Engineer: The target is a HIRAN domain-containing protein from Betaproteobacteria, possibly just one domain of it.

Target sequence: MRSALSALVLAFCAAAQAQPPEASVRLLVQRSTLAGYRHAEAKAVWAHLNPGDRLELWREPDNPHDGDAVRVAWNGRKLGYVPRAENAALAWAMDRGEVLHARISRMVEHRNGRRRLEFEVTIE

Starting antibody Fv, with heavy chain (HC) and light chain (LC) each numbered sequentially: VH: DVQLQESGPGLVKPSQSLSLTCTVTGYSITSNNRWNWIRQFPGNELEWMGYISYSGSTNYNPSLKSRISITRDTSKNQFFLQLNPVTTEDTATYYCAREDSSGNPLDYWGQGTLVTVSA VL: DIKMTQSPSLMSASPGEKVTMTCSASSSIRTVYWYQQKPRSSPKPWIYLTSRLASGVPARFSGSGSGTSYSLTISSMEAEDAATYYCQQSIDDILTFGAGTKLEIK

Modelled complex:
């Protein structure tokens, strides 16, 4: 004659806050104009670019012209570089292992056919 | 924690095709980085073979360019090596490795898989 | 193409000794990477951008160099440092490795 008291209510509702896997804050670091590209070679790529598109940043510490070089690409295709005057802080951050993100913020085509691509860089 | 693991046949006959798979866990191969194949010969010499980037672009060692193809299946988070045709000189341990976009070390490597090319 | 030559191919050191190994490039480069490999293990990143230590690498390690001549130094040898060390360069997105320096404990 044993009372069954198997009514142990495990009320351990975890109040753990779910956070997204990429919960780090992305901070705007700078806005830059794309440098060092060839207009003729980029012609077909320009037609496919849109504001908001993701850009790839790739550190080029072995660049023969600039040890602080940061290459800018789209969809695996090289577009040019972060301007030399603006790349030192980005190179330094990348060399420390910081994760940088970039996206097109503005595109301008002048009446003379000259093109300007502006992009934003954020850091995690 | 990012992990890479190679898989595929350990024995291949000369003049056939070598096919290997790298399975990546803990990081999406489309999020960033370059996804590399490197091999190590029996004398311990390392040779970079090529990569596929997170965007799908490829680059190959010029010495292998006529025989190598690197592809991926983004839905399975895998990338692949194909080397065709092979000779006994392609006997090596094959590694896949991640190349970090910030400073560029090969920061995560698989455990390696030995491939023997023998009649 | 750039050839990386490591020297010596084999060396030994007693605990506490200073160790220096070299990596030479066939033409001028801007930076090198170093990897440590122990038997039956894959290489591990050790030093990147010539002089920066990878995560978890003890402070007794240092890297230096420029142009065609680069080195890895251990200020005071420890038994766990016995391994093979490879240098690597990446000019034009083509990676090449040295043949390695095998470091043994005496």
């Amino acid at each position: 004659m044993r009372s069954a008291l198997s009514a142990l209510v495990l009320a351990f509702c975890a109040a753990a806050q779910a956070q997204p896997p990429e919960a780090s804050v992305r901070l705007l670091v700078q806005r830059s104009t794309l440098a060092g590209y060839r207009h003729a070679e980029a012609k077909a790529v320009w037609a496919h670019l849109n504001p908001g598109d993701r850009l790839e940043l790739w550190r080029e510490p072995d660049n023969p012209h600039d040890g602080d070089a940061v290459r800018v690409a789209w969809n695996g295709r090289k577009l040019g570089y972060v301007p030399r005057a603006e790349n030192a802080a980005l190179a330094w951050a990348m060399d420390r292992g910081e994760v940088l993100h970039a996206r097109i913020s503005r595109m301008v085509e002048h009446r003379n056919g000259r093109r300007r691509l502006e992009f934003e860089v954020t850091i995690e | 924690d990012v992990q890479l693991q190679e898989s595929g046949p350990g024995l291949v006959k000369p003049s056939q095709s070598l096919s290997l798979t790298c399975t990546v866990t803990g990081y999406s191969i489309t999020s960033n980085n370059r996804w590399n194949w490197i091999r190590q010969f029996p004398g311990n010499e390392l040779e970079w073979m090529g990569y596929i980037s997170y965007s799908g672009s490829t680059n190959y060692n010029p010495s292998l360019k006529s025989r190598i193809s690197i592809t991926r299946d983004t839905s399975k988070n895998q990338f692949f090596l194909q080397l065709n045709p092979v000779t006994t000189e392609d006997t090596a341990t094959y590694y896949c490795a991640r190349e970090d976009s910030s400073g560029n070390p090969l920061d995560y490597w698989g455990q390696g898989t030995l491939v023997t090319v023998s009649a | 193409d750039i050839k990386m030559t490591q020297s010596p191919s084999l060396m030994s050191a007693s605990p506490g000794e200073k160790v220096t190994m070299t990596c030479s490039a066939s033409s001028s480069i801007r930076t090198v990477y170093w990897y440590q490999q122990k038997p039956r293990s894959s290489p591990k990143p050790w030093i990147y951008l010539t002089s920066r230590l990878a995560s978890g690498v003890p402070a007794r390690f240092s890297g230096s160099g420029s142009g065609t001549s680069y080195s890895l130094t251990i200020s005071s040898m420890e038994a766990e440092d016995a391994a093979t060390y490879y240098c690597q360069q990446s000019i034009d997105d083509i990676l090449t490795f040295g043949a390695g320096t095998k470091l043994e404990i005496k």

Analyst: The structures and outcomes here are computed, not measured, and real binding may differ.

Engineer: What happens with LC arginine 30 to lysine, in CDR-L1?

Analyst: It scores about level with the start, which stays the running best. Arginine lies along the target's Pro61 to Gly67 loop, hydrogen bonding to the Asn63 and Pro64 backbone. Lysine loses those bonds but keeps the charge and rests against Asp62 and Pro64, which apparently suffices.

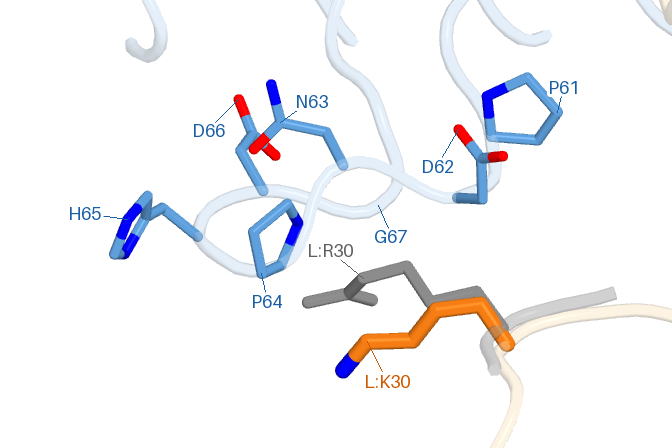
LC arginine 30 to lysine beside target Pro61 to Gly67, with the old side chain gray, the new one orange and target residues blue. Here and below, any dashes link polar atoms that lie close in one sampled model; the text follows the consensus of the predictions, so the two can differ.

Engineer: And HC arginine 34 to tryptophan, with LC serine 90 to alanine?

Analyst: That variant scores below the running best and has no reliable placement. HC Arg34 had leaned on the target's Trp58, and LC Ser90 had hydrogen bonded to its Asp62. Either the bulky ring or the missing hydroxyl could be responsible.

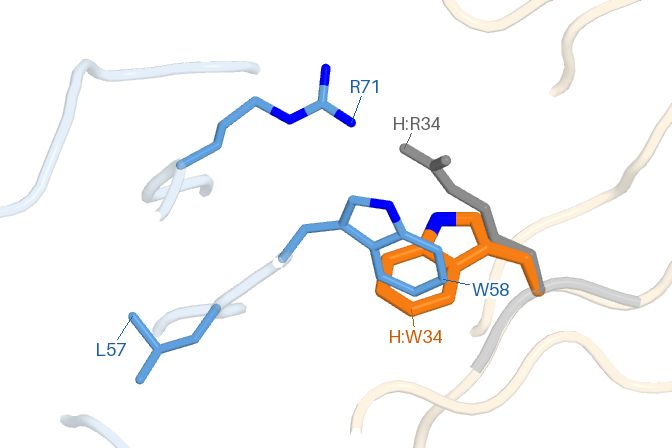
HC arginine 34 to tryptophan, laid onto the earlier pose near target Leu57, Trp58 and Arg71.

Engineer: What about LC tyrosine 48 to leucine, in the framework?

Analyst: It is predicted to bind more tightly and becomes the running best. Tyrosine hydrogen bonded to the backbone of Asp95 in a target helix, whereas leucine makes no lasting contact. Other contacts also drop away, so the interface leaves the gain unexplained.

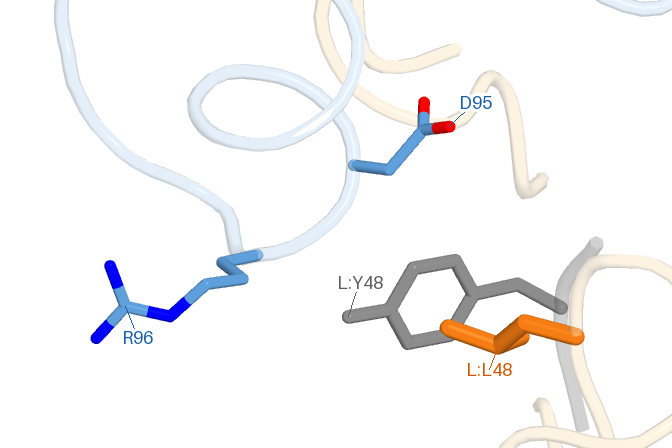
LC tyrosine 48 to leucine near target Asp95 and Arg96.

Engineer: How about HC glutamate 99 to glutamine, with LC threonine 31 to valine?

Analyst: The pair scores above the running best, and both substitutions carry forward. HC Gln99, in CDR-H3, keeps glutamate's contact with the target's Trp58 without the charge. LC Val31 sits against the target's Pro61, which threonine only grazed. A nonpolar side chain suits a proline ring, though either substitution could supply the gain.

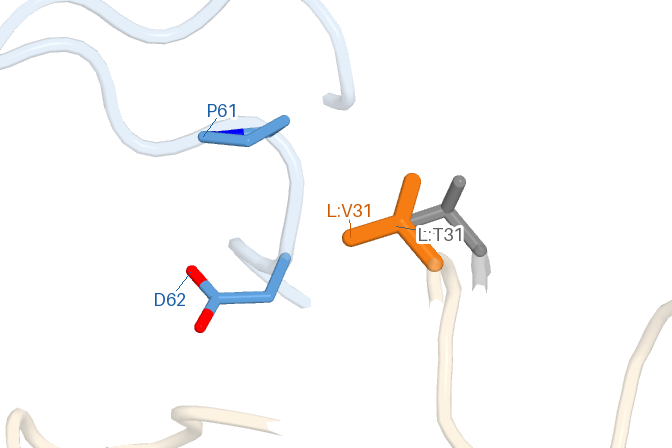
LC threonine 31 to valine beside target Pro61 and Asp62.

Engineer: What comes of HC asparagine 33 to aspartate and HC arginine 34 to serine?

Analyst: Predicted binding is much weaker, and the placement is uncertain. HC Asn33 only brushed the target's Trp58, while HC Arg34 lay against it. Serine is probably too short to fill that role, but the added negative charge could also matter.

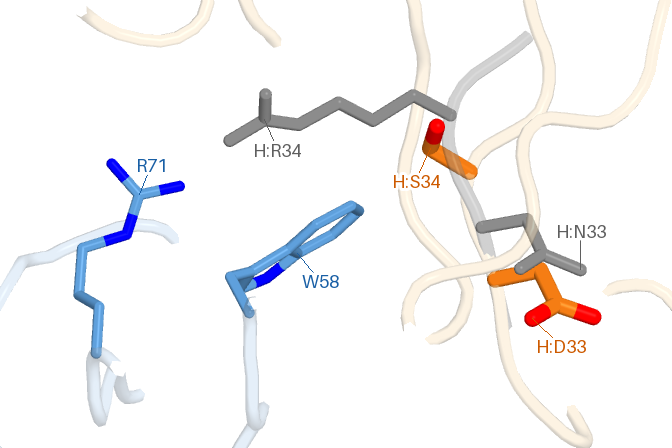
HC arginine 34 to serine and asparagine 33 to aspartate near target Trp58 and Arg71.

Engineer: And LC isoleucine 91 to glutamate, in CDR-L3?

Analyst: It scores far below the running best, with no dependable pose. Isoleucine rested on the target's Asp62 and hydrogen bonded to it through the backbone. Glutamate would bring one carboxylate close to another, so repulsion is a likely cause.

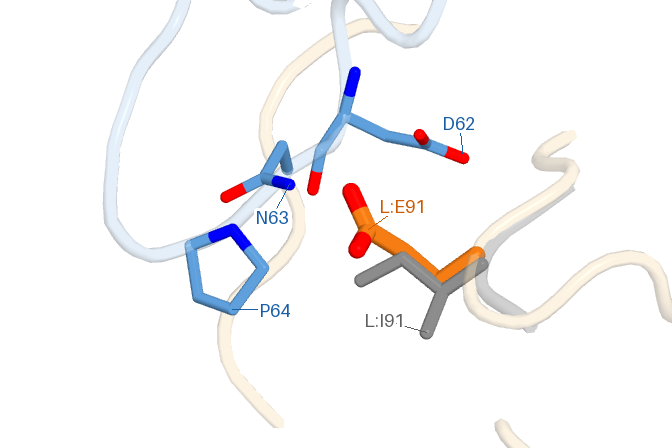
LC isoleucine 91 to glutamate, laid onto the earlier pose near target Asp62, Asn63 and Pro64.

Engineer: What about HC asparagine 33 to histidine, with HC aspartate 100 to threonine?

Analyst: This variant is predicted to bind much more tightly, so it becomes the running best. HC His33 lays its ring against the target's Val99, while HC Thr100, like aspartate before it, only skims Trp58. Elsewhere in CDR-H1, HC Asn32 also reaches Val99, and HC Tyr27 settles against the target's Glu124 with a hydrogen bond. That broader footprint plausibly outweighs lost contacts with target Arg54 and Gly67, but the credit belongs to the pair.

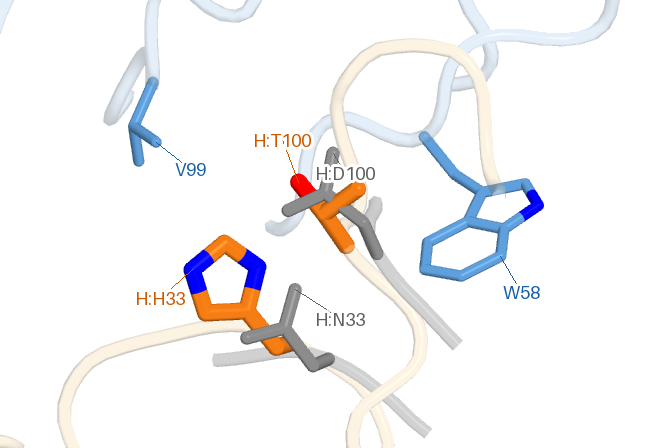
HC asparagine 33 to histidine and aspartate 100 to threonine near target Trp58 and Val99.

Engineer: How do HC threonine 30 to aspartate and HC glycine 103 to leucine fare?

Analyst: Together they score below the running best. HC Asp30 keeps the backbone hydrogen bond to the target's Arg54. HC Leu103 presses on the target's Asp95, which glycine scarcely reached, and HC Tyr27 no longer lies against Glu124. A greasy side chain beside a carboxylate may be a poor match, though neither substitution is isolated.

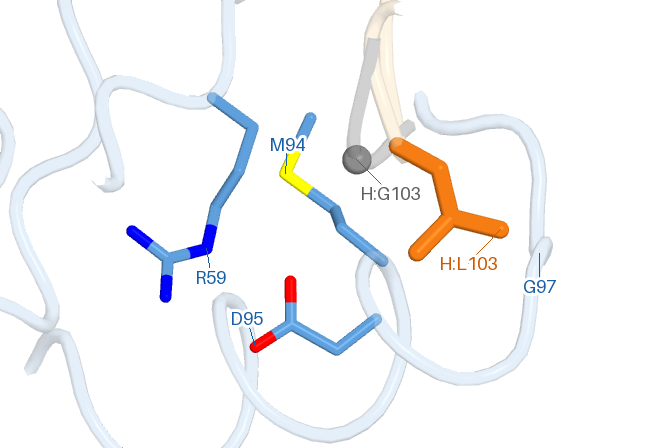
HC glycine 103 to leucine near target Arg59, Met94, Asp95 and Gly97.

Engineer: And HC glycine 103 to arginine, with LC leucine 48 back to tyrosine?

Analyst: The variant is predicted to bind much more weakly and finds no convincing pose. LC Leu48 had no stable contact to lose. HC Gly103 sat near the target's Arg59, Met94 and Asp95, where a long side chain may not fit, although this pair alone cannot establish that.

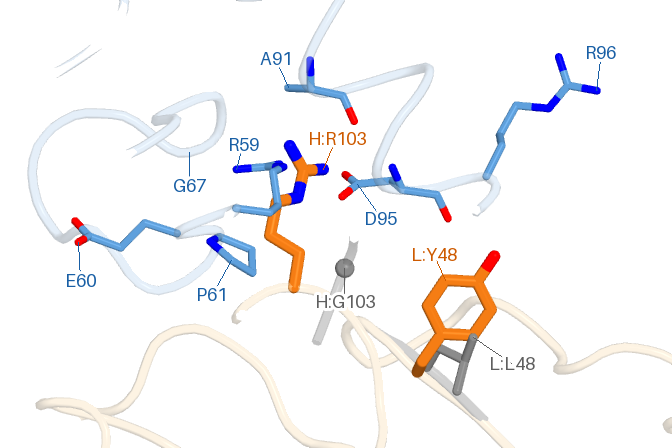
HC glycine 103 to arginine and LC leucine 48 to tyrosine, laid onto the earlier pose near target Arg59, Pro61, Asp95 and Arg96.

Engineer: What about HC tyrosine 27 to tryptophan and LC valine 31 to arginine?

Analyst: They score far below the running best. LC Arg31 keeps the contact with target Pro61 and adds a backbone hydrogen bond to Asp62. HC Trp27, however, trades the target's Glu124 for Val99, and HC His33 and HC Gln99 lose their hold on target Val99 and Trp58. The larger residues may unsettle the heavy chain's fit.

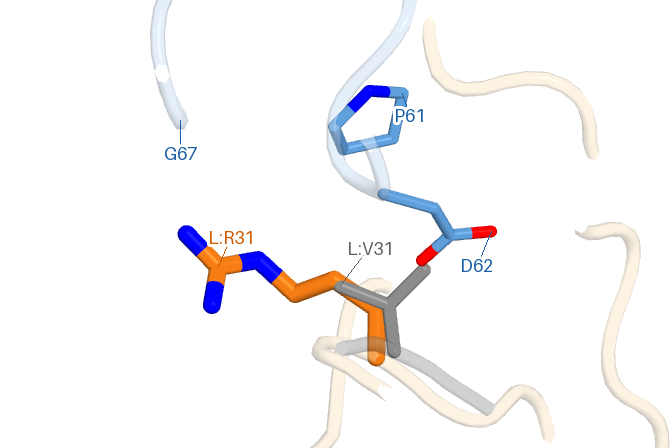
LC valine 31 to arginine beside target Pro61, Asp62 and Gly67.

Engineer: And HC tyrosine 27 to asparagine, with HC serine 102 to alanine?

Analyst: Weaker binding is predicted. HC Asn27 loses tyrosine's hold on target Glu124. HC Ala102 still touches the target's Gly97 and Glu98, but the hydrogen bond to the Glu98 backbone is gone. Backbone bonds shift too, leaving target Arg59 and appearing at Arg54 and Met94. Either missing hydroxyl could contribute.

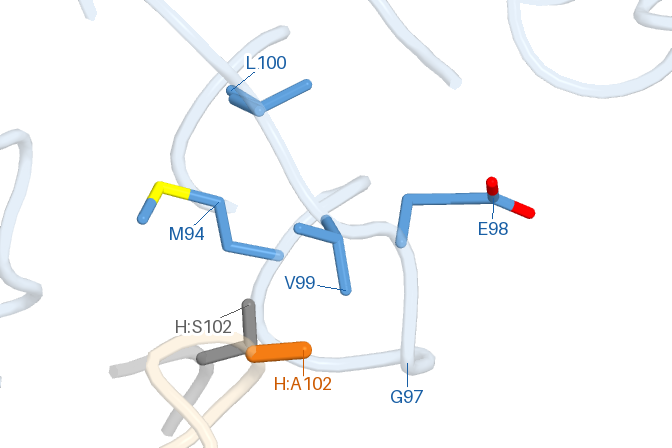
HC serine 102 to alanine near target Met94 and Gly97 to Leu100.

Engineer: How about HC tyrosine 27 to isoleucine, with LC aspartate 92 to serine?

Analyst: This scores below the running best. LC Ser92 stays at the fringe of the target's Asp62, as aspartate did. HC Ile27 makes no persistent contact, and HC Asn32 lets go of target Val99, Leu100 and His101. Every replacement of HC Tyr27 loses the Glu124 bond, suggesting that its reach and hydroxyl matter, though each comes with another substitution.

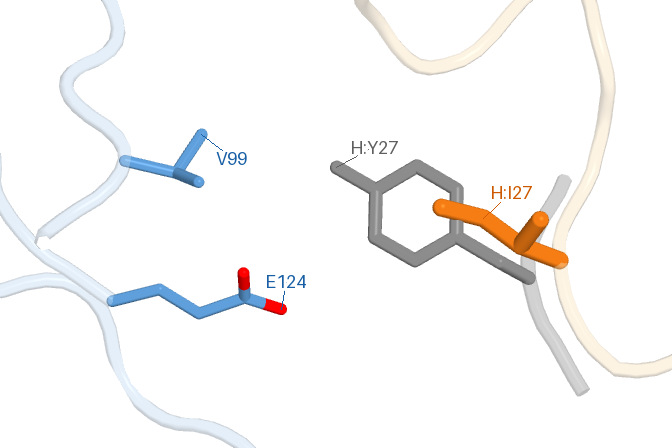
HC tyrosine 27 to isoleucine near target Val99 and Glu124.

Engineer: What does LC leucine 48 to tyrosine do alone?

Analyst: It scores about the same, and the running best keeps leucine. Tyrosine restores the hydrogen bond to the target's Asp95 backbone without evident benefit, so leucine's earlier advantage seems to depend on context. This also points to HC Arg103 as the main problem when the two are paired.

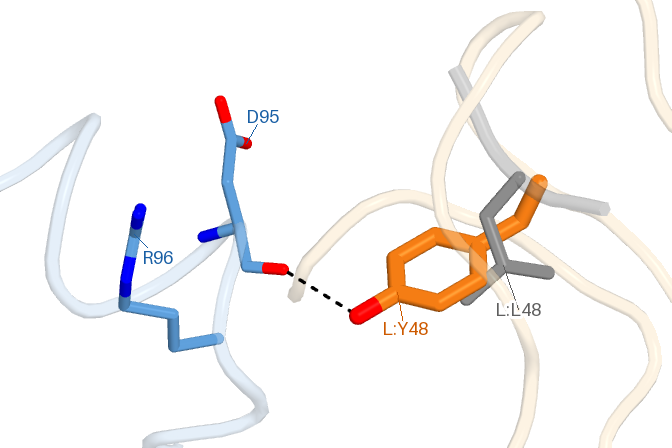
LC leucine 48 to tyrosine near target Asp95 and Arg96.

Engineer: And LC arginine 30 to serine, with LC valine 31 to glycine?

Analyst: Predicted binding is much weaker, with no trustworthy placement. Those side chains covered the target's Pro61, Asp62 and Pro64, and arginine hydrogen bonded to the Asn63 backbone. Shrinking both probably removes much of CDR-L1's grip, along with a positive charge near Asp62.

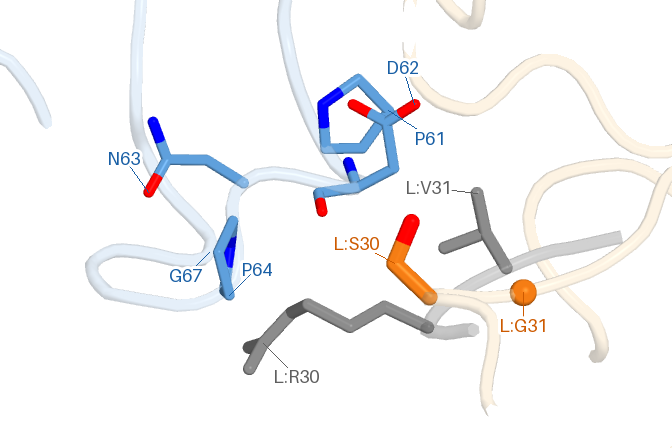
LC arginine 30 to serine and valine 31 to glycine, laid onto the earlier pose near target Pro61 to Pro64 and Gly67.

Engineer: What about LC isoleucine 91 to lysine?

Analyst: It scores level with the running best, so isoleucine stays. Lysine exchanges side-chain contact with the target's Asp62 for a backbone hydrogen bond, forming no salt bridge. Since a long, positive residue is tolerated, glutamate's trouble here probably comes from its negative charge.

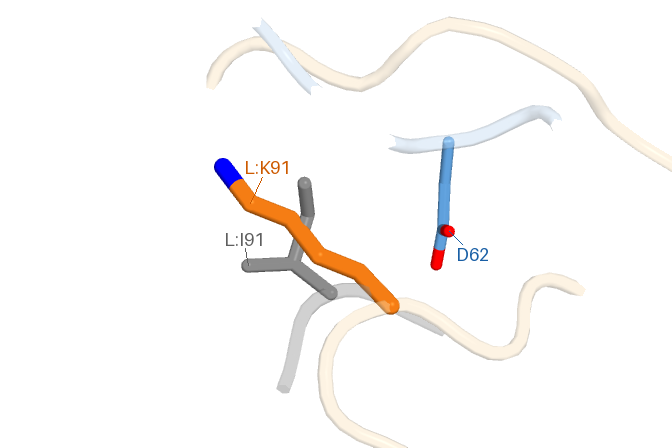
LC isoleucine 91 to lysine beside target Asp62.

Engineer: And HC threonine 100 back to aspartate, with LC valine 31 back to threonine?

Analyst: The variant scores far below the running best. LC Thr31 still meets the target's Pro61, and HC Asp100 only grazes its Gly97. Farther away, HC Tyr27 loses target Glu124 and HC Asn32 loses target His101. The effect appears indirect, and it cannot be assigned to either reversal alone.

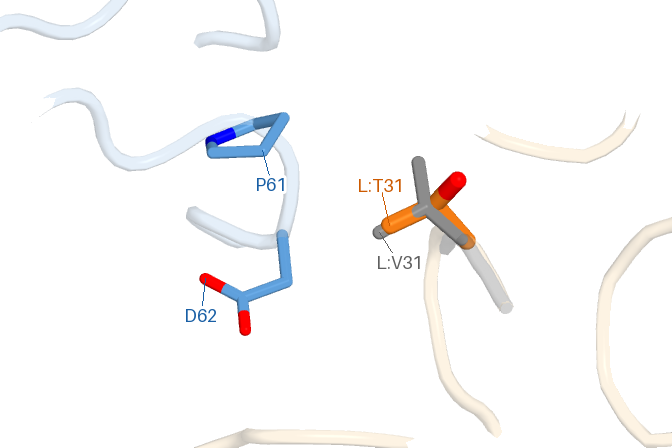
LC valine 31 to threonine near target Pro61 and Asp62, with the old binder laid onto the new pose.

Engineer: Which design is best overall?

Analyst: The one carrying HC His33, Gln99 and Thr100 with LC Val31 and Leu48. It is predicted to bind much more tightly than the start, with a confidently modelled interface.

Its sequence is: VH: DVQLQESGPGLVKPSQSLSLTCTVTGYSITSNHRWNWIRQFPGNELEWMGYISYSGSTNYNPSLKSRISITRDTSKNQFFLQLNPVTTEDTATYYCARQTSSGNPLDYWGQGTLVTVSA VL: DIKMTQSPSLMSASPGEKVTMTCSASSSIRVVYWYQQKPRSSPKPWILLTSRLASGVPARFSGSGSGTSYSLTISSMEAEDAATYYCQQSIDDILTFGAGTKLEIK

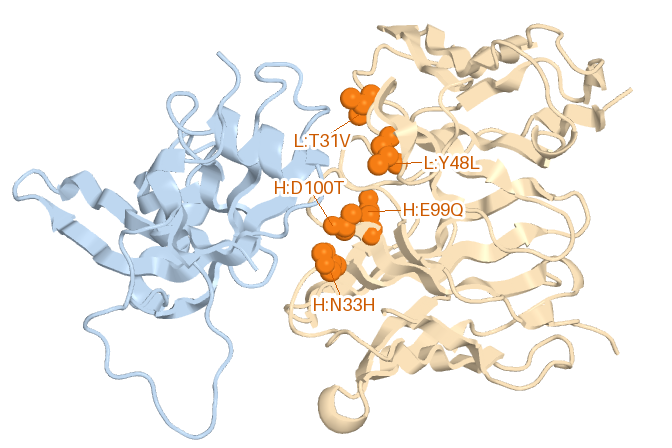
The final complex, with the target pale blue, the binder pale orange and side chains that differ from the start as orange spheres.

Engineer: What does this target want from a binder?

Analyst: The predictions favor covering the target's Trp58 with HC Arg34, Gln99, Ser101 and Asn104, while the small, polar HC Ser102 bonds to the target's Glu98 backbone. They also favor a CDR-H1 that reaches farther, with HC Tyr27 at target Glu124 and HC Asn32 and His33 at target Val99, accompanied by neutral HC Thr100.

For the target's Pro61 to Pro64 loop, they favor a long, positive side chain at LC 30, a compact nonpolar one at LC 31, and isoleucine or lysine at LC 91. LC Asp93 keeps its salt bridge to target Arg71, and LC 48 accepts leucine or tyrosine.

The clearest thing to avoid is negative charge at LC 91, beside target Asp62. Evidence from paired substitutions also argues against bulk at HC 103, shrinking LC 30 and 31 together, and replacing HC Tyr27 or HC Arg34.